Client: What is the target, and where is its site?

Consultant: It is an Escherichia coli RHS repeat domain-containing protein, possibly just one domain. The site lies mostly on strands, mixing hydrophobic and charged side chains.

Client: The target sequence is: MGQTTRYRHGAFDLLREVEDAGGQRILCHYDGAARLTQLTRSGNQQWRLHYDAAGQMAGEEDWSGRRTVYIRDEQGRLAEKHRPDGSVWRYAREGKDHQKFTFCTK

The starting nanobody, numbered sequentially, is: QVQLVESGGGLVQPGGSLRLSCAASRSIDDLNIVGWYRQAPGKERESVASHILRIITIYADSVKGRFTISRDNAKNTVYLQMNSLKPEDTAVYYCTTRSFLYNETSWGQGTQVTVSS

Consultant: All structures and binding effects here are computed estimates, not measurements. Each mutant is compared with the template, the best design so far.

Client: Is aspartate 30 to glycine, with asparagine 103 to glycine, a gain-of-binding mutant?

Consultant: No, it is predicted to lose binding, and its placement is uncertain. Glycine cannot reproduce Asp30's salt bridge to target Lys81 or hydrogen bond to target Tyr91. Binder Asn103 has no stable contact.

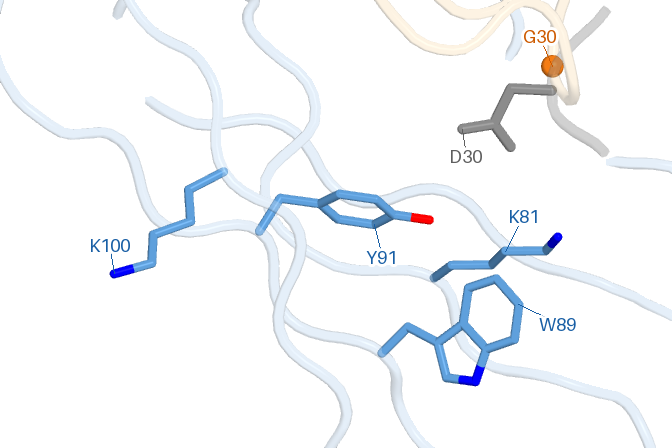
Aspartate 30 to glycine near target Lys81 and Tyr91, with old side chains gray, new orange and target residues blue. The close-ups each come from a single predicted structure, whose polar contacts are dashed; the description keeps to bonds found in a majority of the models.

Client: Do isoleucine 33 to proline and threonine 57 to lysine weaken binding?

Consultant: Predicted binding looks unaffected, so the template stays. Proline keeps isoleucine's contact with target Phe12. Lysine gives up threonine's backbone hydrogen bond to target Ala21, while binder Ile58 gains target Leu15, perhaps compensating.

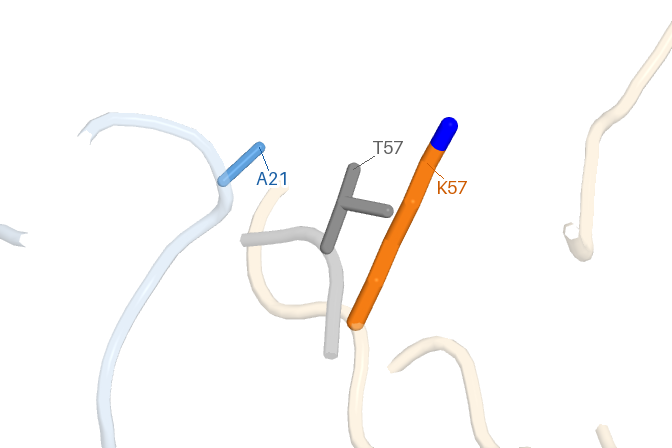
Threonine 57 to lysine beside target Ala21.

Client: How does affinity change with tyrosine 59 to arginine and threonine 97 to glycine?

Consultant: Predicted affinity falls, with no reliable pose. In the template, Tyr59 rests on target Ala21 and Thr97 grazes target Phe12; either replacement could be responsible.

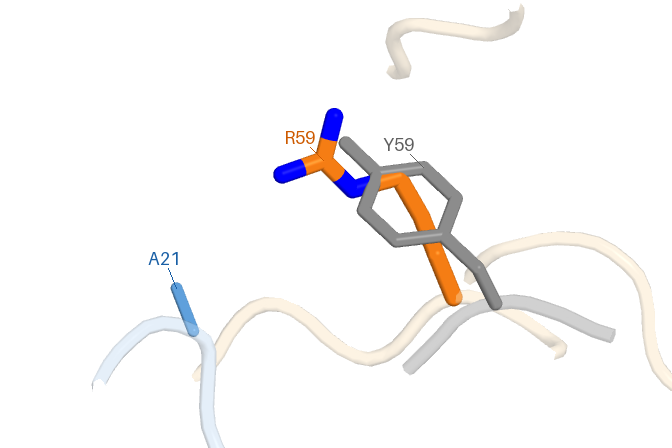
Tyrosine 59 to arginine beside target Ala21.

Client: Should aspartate 29 to histidine, with leucine 101 to methionine, increase affinity?

Consultant: No, a decrease is expected, though the pose is doubtful. Histidine lacks the charge that pairs Asp29 with target Lys81, and methionine may fit target Met57 and Tyr70 less well than leucine.

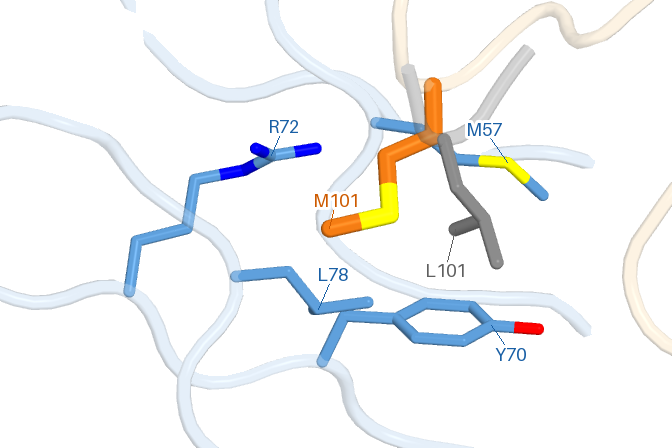
Leucine 101 to methionine, overlaid on the template pose, near target Met57 and Tyr70.

Client: With threonine 97 to glycine and tyrosine 102 to leucine, is binding more or less avid?

Consultant: Less avid, by prediction, with no trustworthy placement. Binder Tyr102 leans on target Leu78, but glycine might also make the CDR3 loop too flexible.

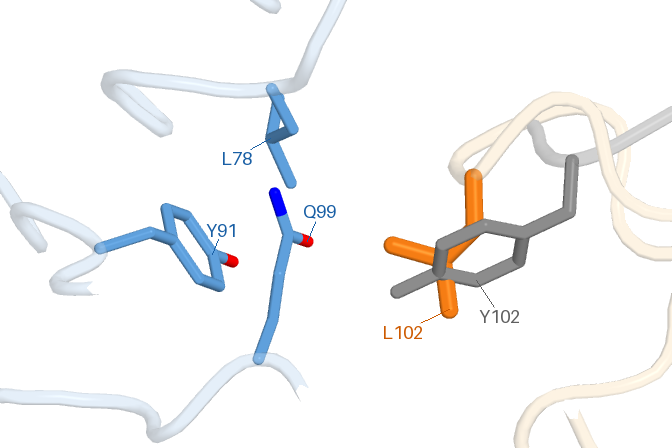
Tyrosine 102 to leucine near target Leu78.

Client: Would aspartate 29 to alanine and tyrosine 59 to arginine loosen the hold?

Consultant: Yes, the modelled hold loosens and the pose is unresolved. Alanine cannot form the salt bridge to target Lys81, and arginine removes the ring lying on target Ala21.

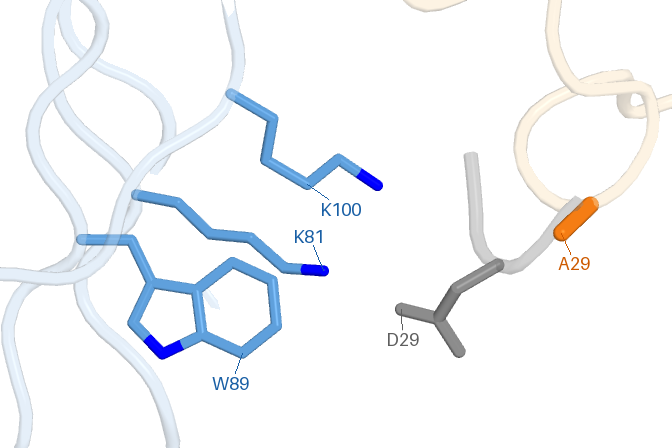
Aspartate 29 to alanine near target Lys81 and Trp89.

Client: Do isoleucine 56 to leucine and phenylalanine 100 to glutamate gain binding?

Consultant: No, a loss is predicted, without a dependable pose. Binder Ile56 touches target Val18, Asp20 and Ile26. Phe100 covers target Leu36 and Leu49, where a charge is probably unwelcome.

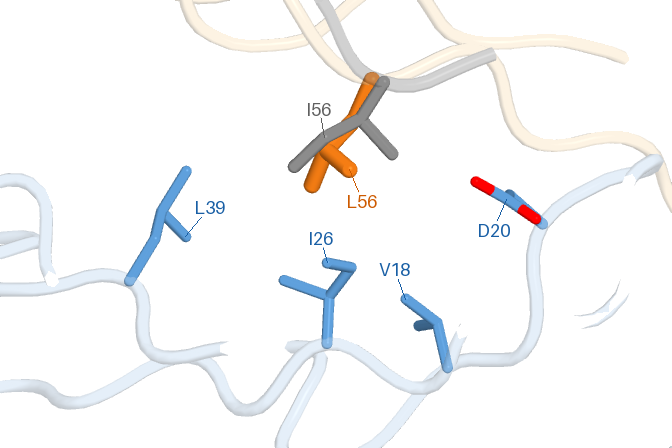
Isoleucine 56 to leucine near target Val18, Asp20 and Ile26.

Client: Do leucine 53 to phenylalanine and tyrosine 102 to leucine weaken binding?

Consultant: No, they strengthen predicted binding and enter the template. Leu53 touches only target Leu39; phenylalanine also reaches target Leu36, Trp47, Leu49 and Trp63, with a backbone hydrogen bond to Trp63. The pose shifts, costing binder Asp29 its salt bridge. Since Leu102 only brushes the target, filling this hydrophobic patch is the likelier explanation.

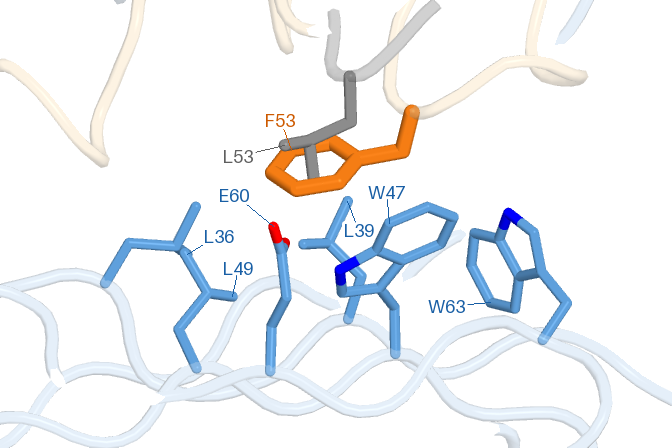
Leucine 53 to phenylalanine among target Leu36, Leu39, Trp47, Leu49 and Trp63.

Client: What happens to affinity with serine 50 to lysine and threonine 57 to alanine?

Consultant: Predicted affinity falls sharply, leaving no credible pose. Binder Ser50 has no regular contact, so lysine may crowd its surroundings. Thr57 bonds to target Ala21, but an earlier mutant tolerates losing that bond.

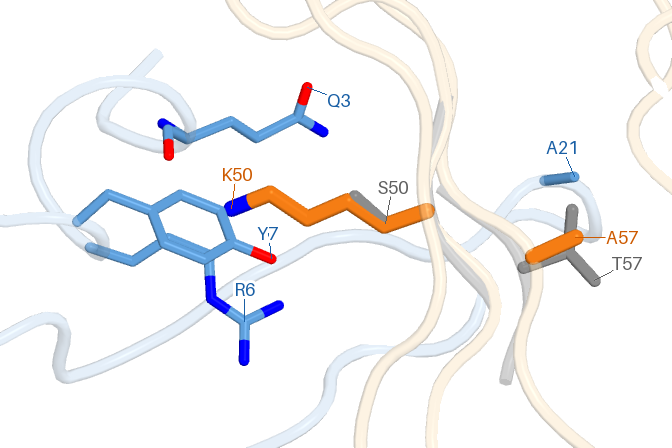
Threonine 57 to alanine and serine 50 to lysine, overlaid on the template pose, with target Tyr7 and Ala21.

Client: Are isoleucine 33 to valine and arginine 98 to histidine expected to increase affinity?

Consultant: Yes, an increase is expected, and both carry forward. Neither old side chain holds a steady contact in the template. In a shifted pose, valine meets target Phe12 and histidine meets target His9 and Gly10, while binder Tyr37 and Trp107 engage target Ala11. Smaller side chains may let this face settle closer.

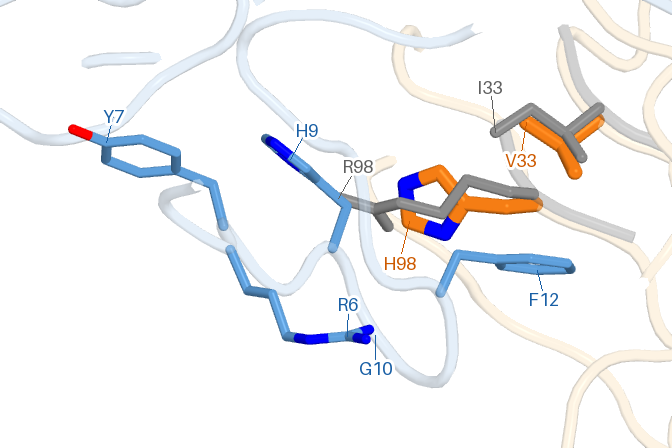
Isoleucine 33 to valine and arginine 98 to histidine near target His9, Gly10 and Phe12.

Client: Does aspartate 29 to glutamate, with asparagine 103 to glycine, bind more or less avidly?

Consultant: Less avidly, the prediction says. Neither position engages the target before or after, so the cause seems indirect: the pose moves, and binder His98 and Phe100 leave target His9.

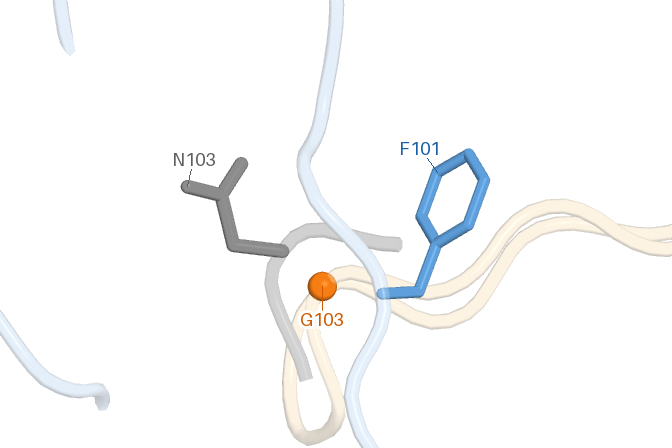
Asparagine 103 to glycine near target Phe101.

Client: Would isoleucine 55 to aspartate and leucine 101 to valine loosen the hold?

Consultant: No, the predicted hold tightens, and both join the template. Isoleucine merely lies against target Arg41 and Trp63; aspartate forms a salt bridge with the arginine and a hydrogen bond with the tryptophan, plausibly a better match. Valine keeps leucine's contacts with target Tyr70, Leu78 and Arg72, ceding target Met57 to binder Phe100.

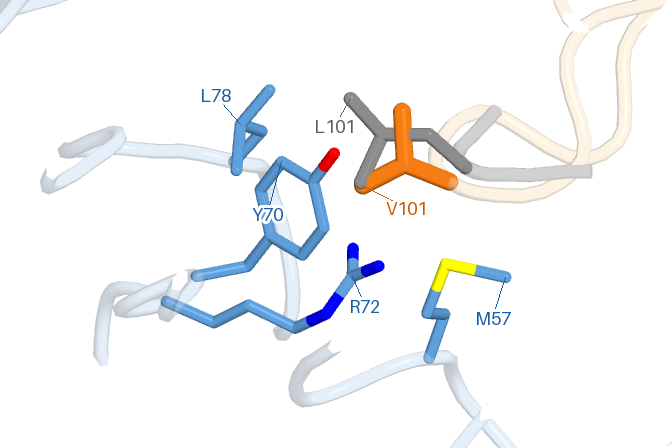
Leucine 101 to valine near target Met57, Tyr70, Arg72 and Leu78.

Client: Is phenylalanine 53 to leucine, with histidine 98 to arginine, a gain-of-binding mutant?

Consultant: No, a large loss is predicted. Leucine keeps target Leu39 and Trp47 but loses Leu36, Leu49 and the Trp63 bond. Arginine abandons target His9, and the pose shifts.

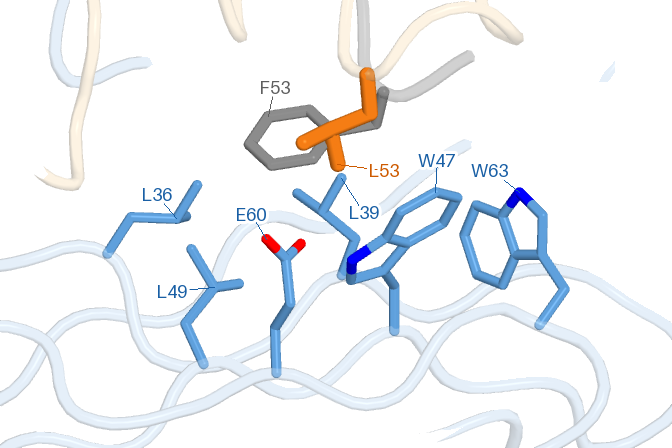
Phenylalanine 53 to leucine near target Leu39 and Trp47.

Client: Do arginine 54 to tyrosine and phenylalanine 100 to tyrosine weaken binding?

Consultant: Yes, as modelled. Tyr54 still touches target Trp47 but forfeits arginine's salt bridge to target Asp62. Tyr100 keeps the hydrophobic contacts but loses target His9. Either loss could matter.

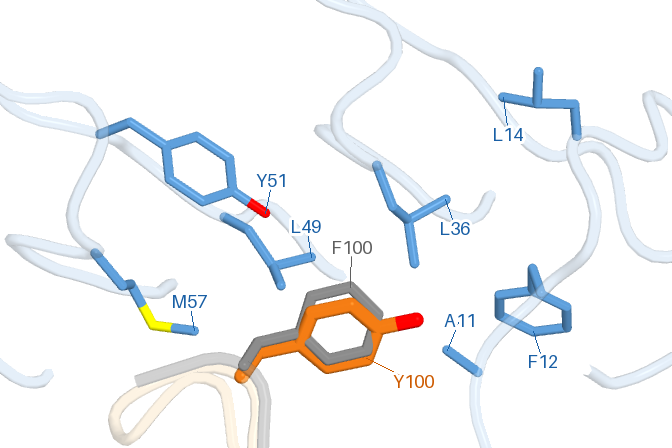
Phenylalanine 100 to tyrosine near target Leu36, Leu49 and Met57.

Client: Describe the affinity change from asparagine 32 to aspartate and phenylalanine 53 to leucine.

Consultant: Predicted affinity drops steeply. Where asparagine skims target Glu60, aspartate brings a like charge close. The pose shifts, and leucine again misses target Leu36 and Leu49.

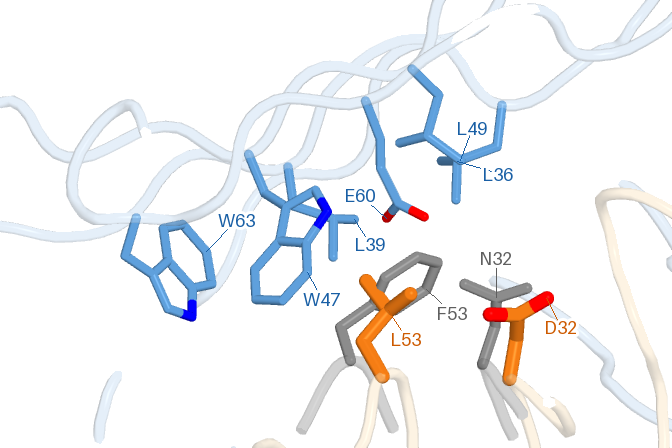
Phenylalanine 53 to leucine and asparagine 32 to aspartate, with target Leu39, Trp47 and Glu60.

Client: Should phenylalanine 53 to tyrosine and threonine 57 to glutamate increase affinity?

Consultant: No, a large decrease is expected. Tyrosine hydrogen bonds to target Glu60 but loses Leu36, Leu49 and the Trp63 bond, suggesting its hydroxyl draws the ring off the patch. Glutamate retains the backbone bond to target Ala21.

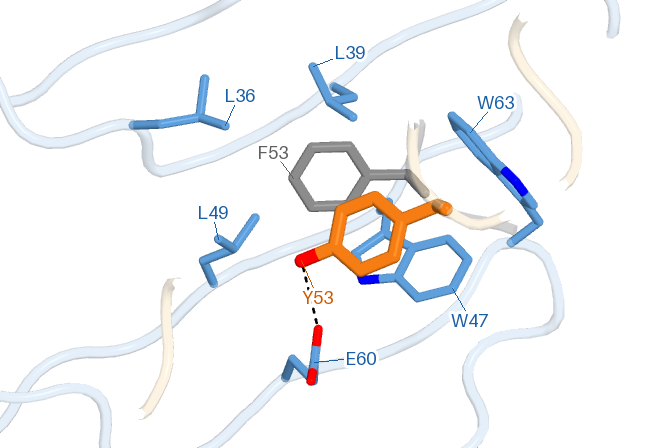
Phenylalanine 53 to tyrosine near target Trp47 and Glu60.

Client: Does phenylalanine 53 to tyrosine, with aspartate 55 to proline, bind more or less avidly?

Consultant: Far less avidly, by prediction, and the pose is unreliable. Besides the added hydroxyl, proline removes the charge facing target Arg41 and may distort CDR2.

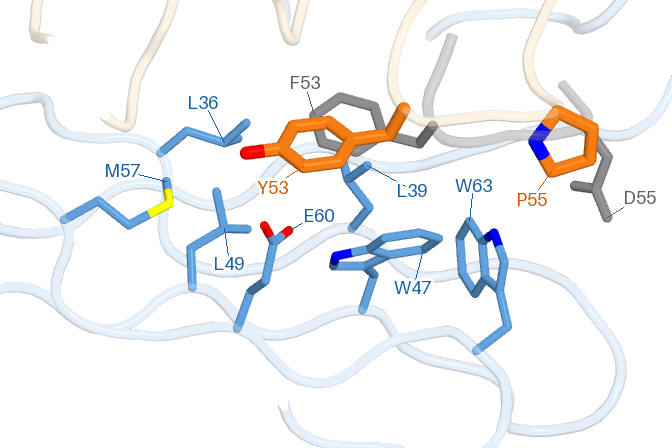
Phenylalanine 53 to tyrosine and aspartate 55 to proline, with target Trp47 and Trp63.

Client: Would aspartate 55 to isoleucine and tyrosine 59 to arginine loosen the hold?

Consultant: Yes, it is predicted to loosen. Isoleucine trades the polar bonds with target Arg41 and Trp63 for simple packing, and arginine scarcely reaches tyrosine's partner, target Ala21.

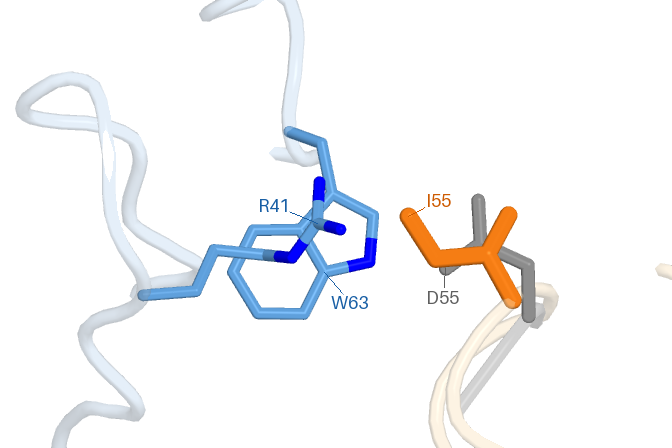
Aspartate 55 to isoleucine beside target Arg41 and Trp63.

Client: Do arginine 26 to tyrosine and isoleucine 56 to tryptophan gain binding?

Consultant: No, predicted binding falls heavily. Tyrosine keeps target Phe101 and adds a hydrogen bond to Tyr91. Tryptophan keeps target Ile26, loses Trp63 and gains Val18, Asp20 and Leu39. These broader contacts do not explain the decline.

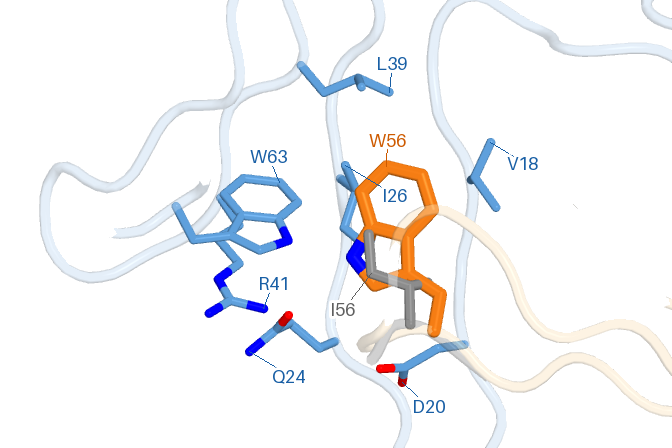
Isoleucine 56 to tryptophan near target Val18, Asp20, Ile26 and Leu39.

Client: Which design is best overall?

Consultant: The template carrying Val33, Phe53, Asp55, His98, Val101 and Leu102. It is predicted to bind far better than the start, with a confident interface.

Its sequence is: QVQLVESGGGLVQPGGSLRLSCAASRSIDDLNVVGWYRQAPGKERESVASHIFRDITIYADSVKGRFTISRDNAKNTVYLQMNSLKPEDTAVYYCTTHSFVLNETSWGQGTQVTVSS

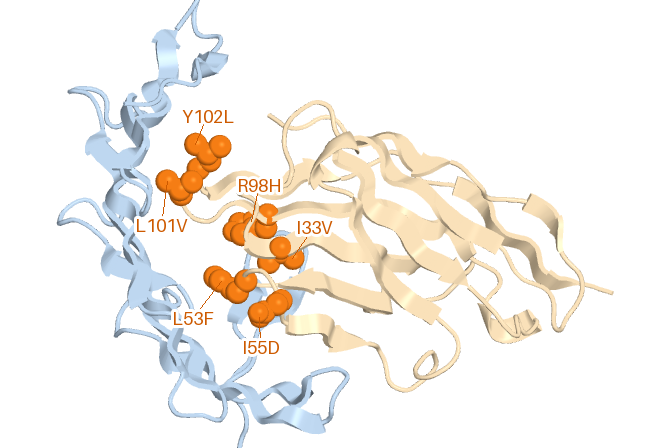
The final complex, target pale blue and binder pale orange, with changed side chains as orange spheres.

Client: What does this target want from a binder?

Consultant: The predictions favor binder Phe53 on the hydrophobic patch of target Leu36, Leu39, Trp47 and Leu49, with Phe100 alongside. They favor complementary charges around it: binder Asp55 to target Arg41, Arg54 to Asp62, and Asp30 to Lys81. Compact binder Val33 and His98 suit target Phe12 and His9, while aliphatic residues at 101 and 102 suit target Leu78, and Tyr59 suits target Ala21.

They disfavor mutants with leucine or tyrosine at binder position 53, arginine at 59, tryptophan at 56, glycine in CDR3, or acid at 32 or 100. Because replacements come in pairs, each individual preference remains an inference.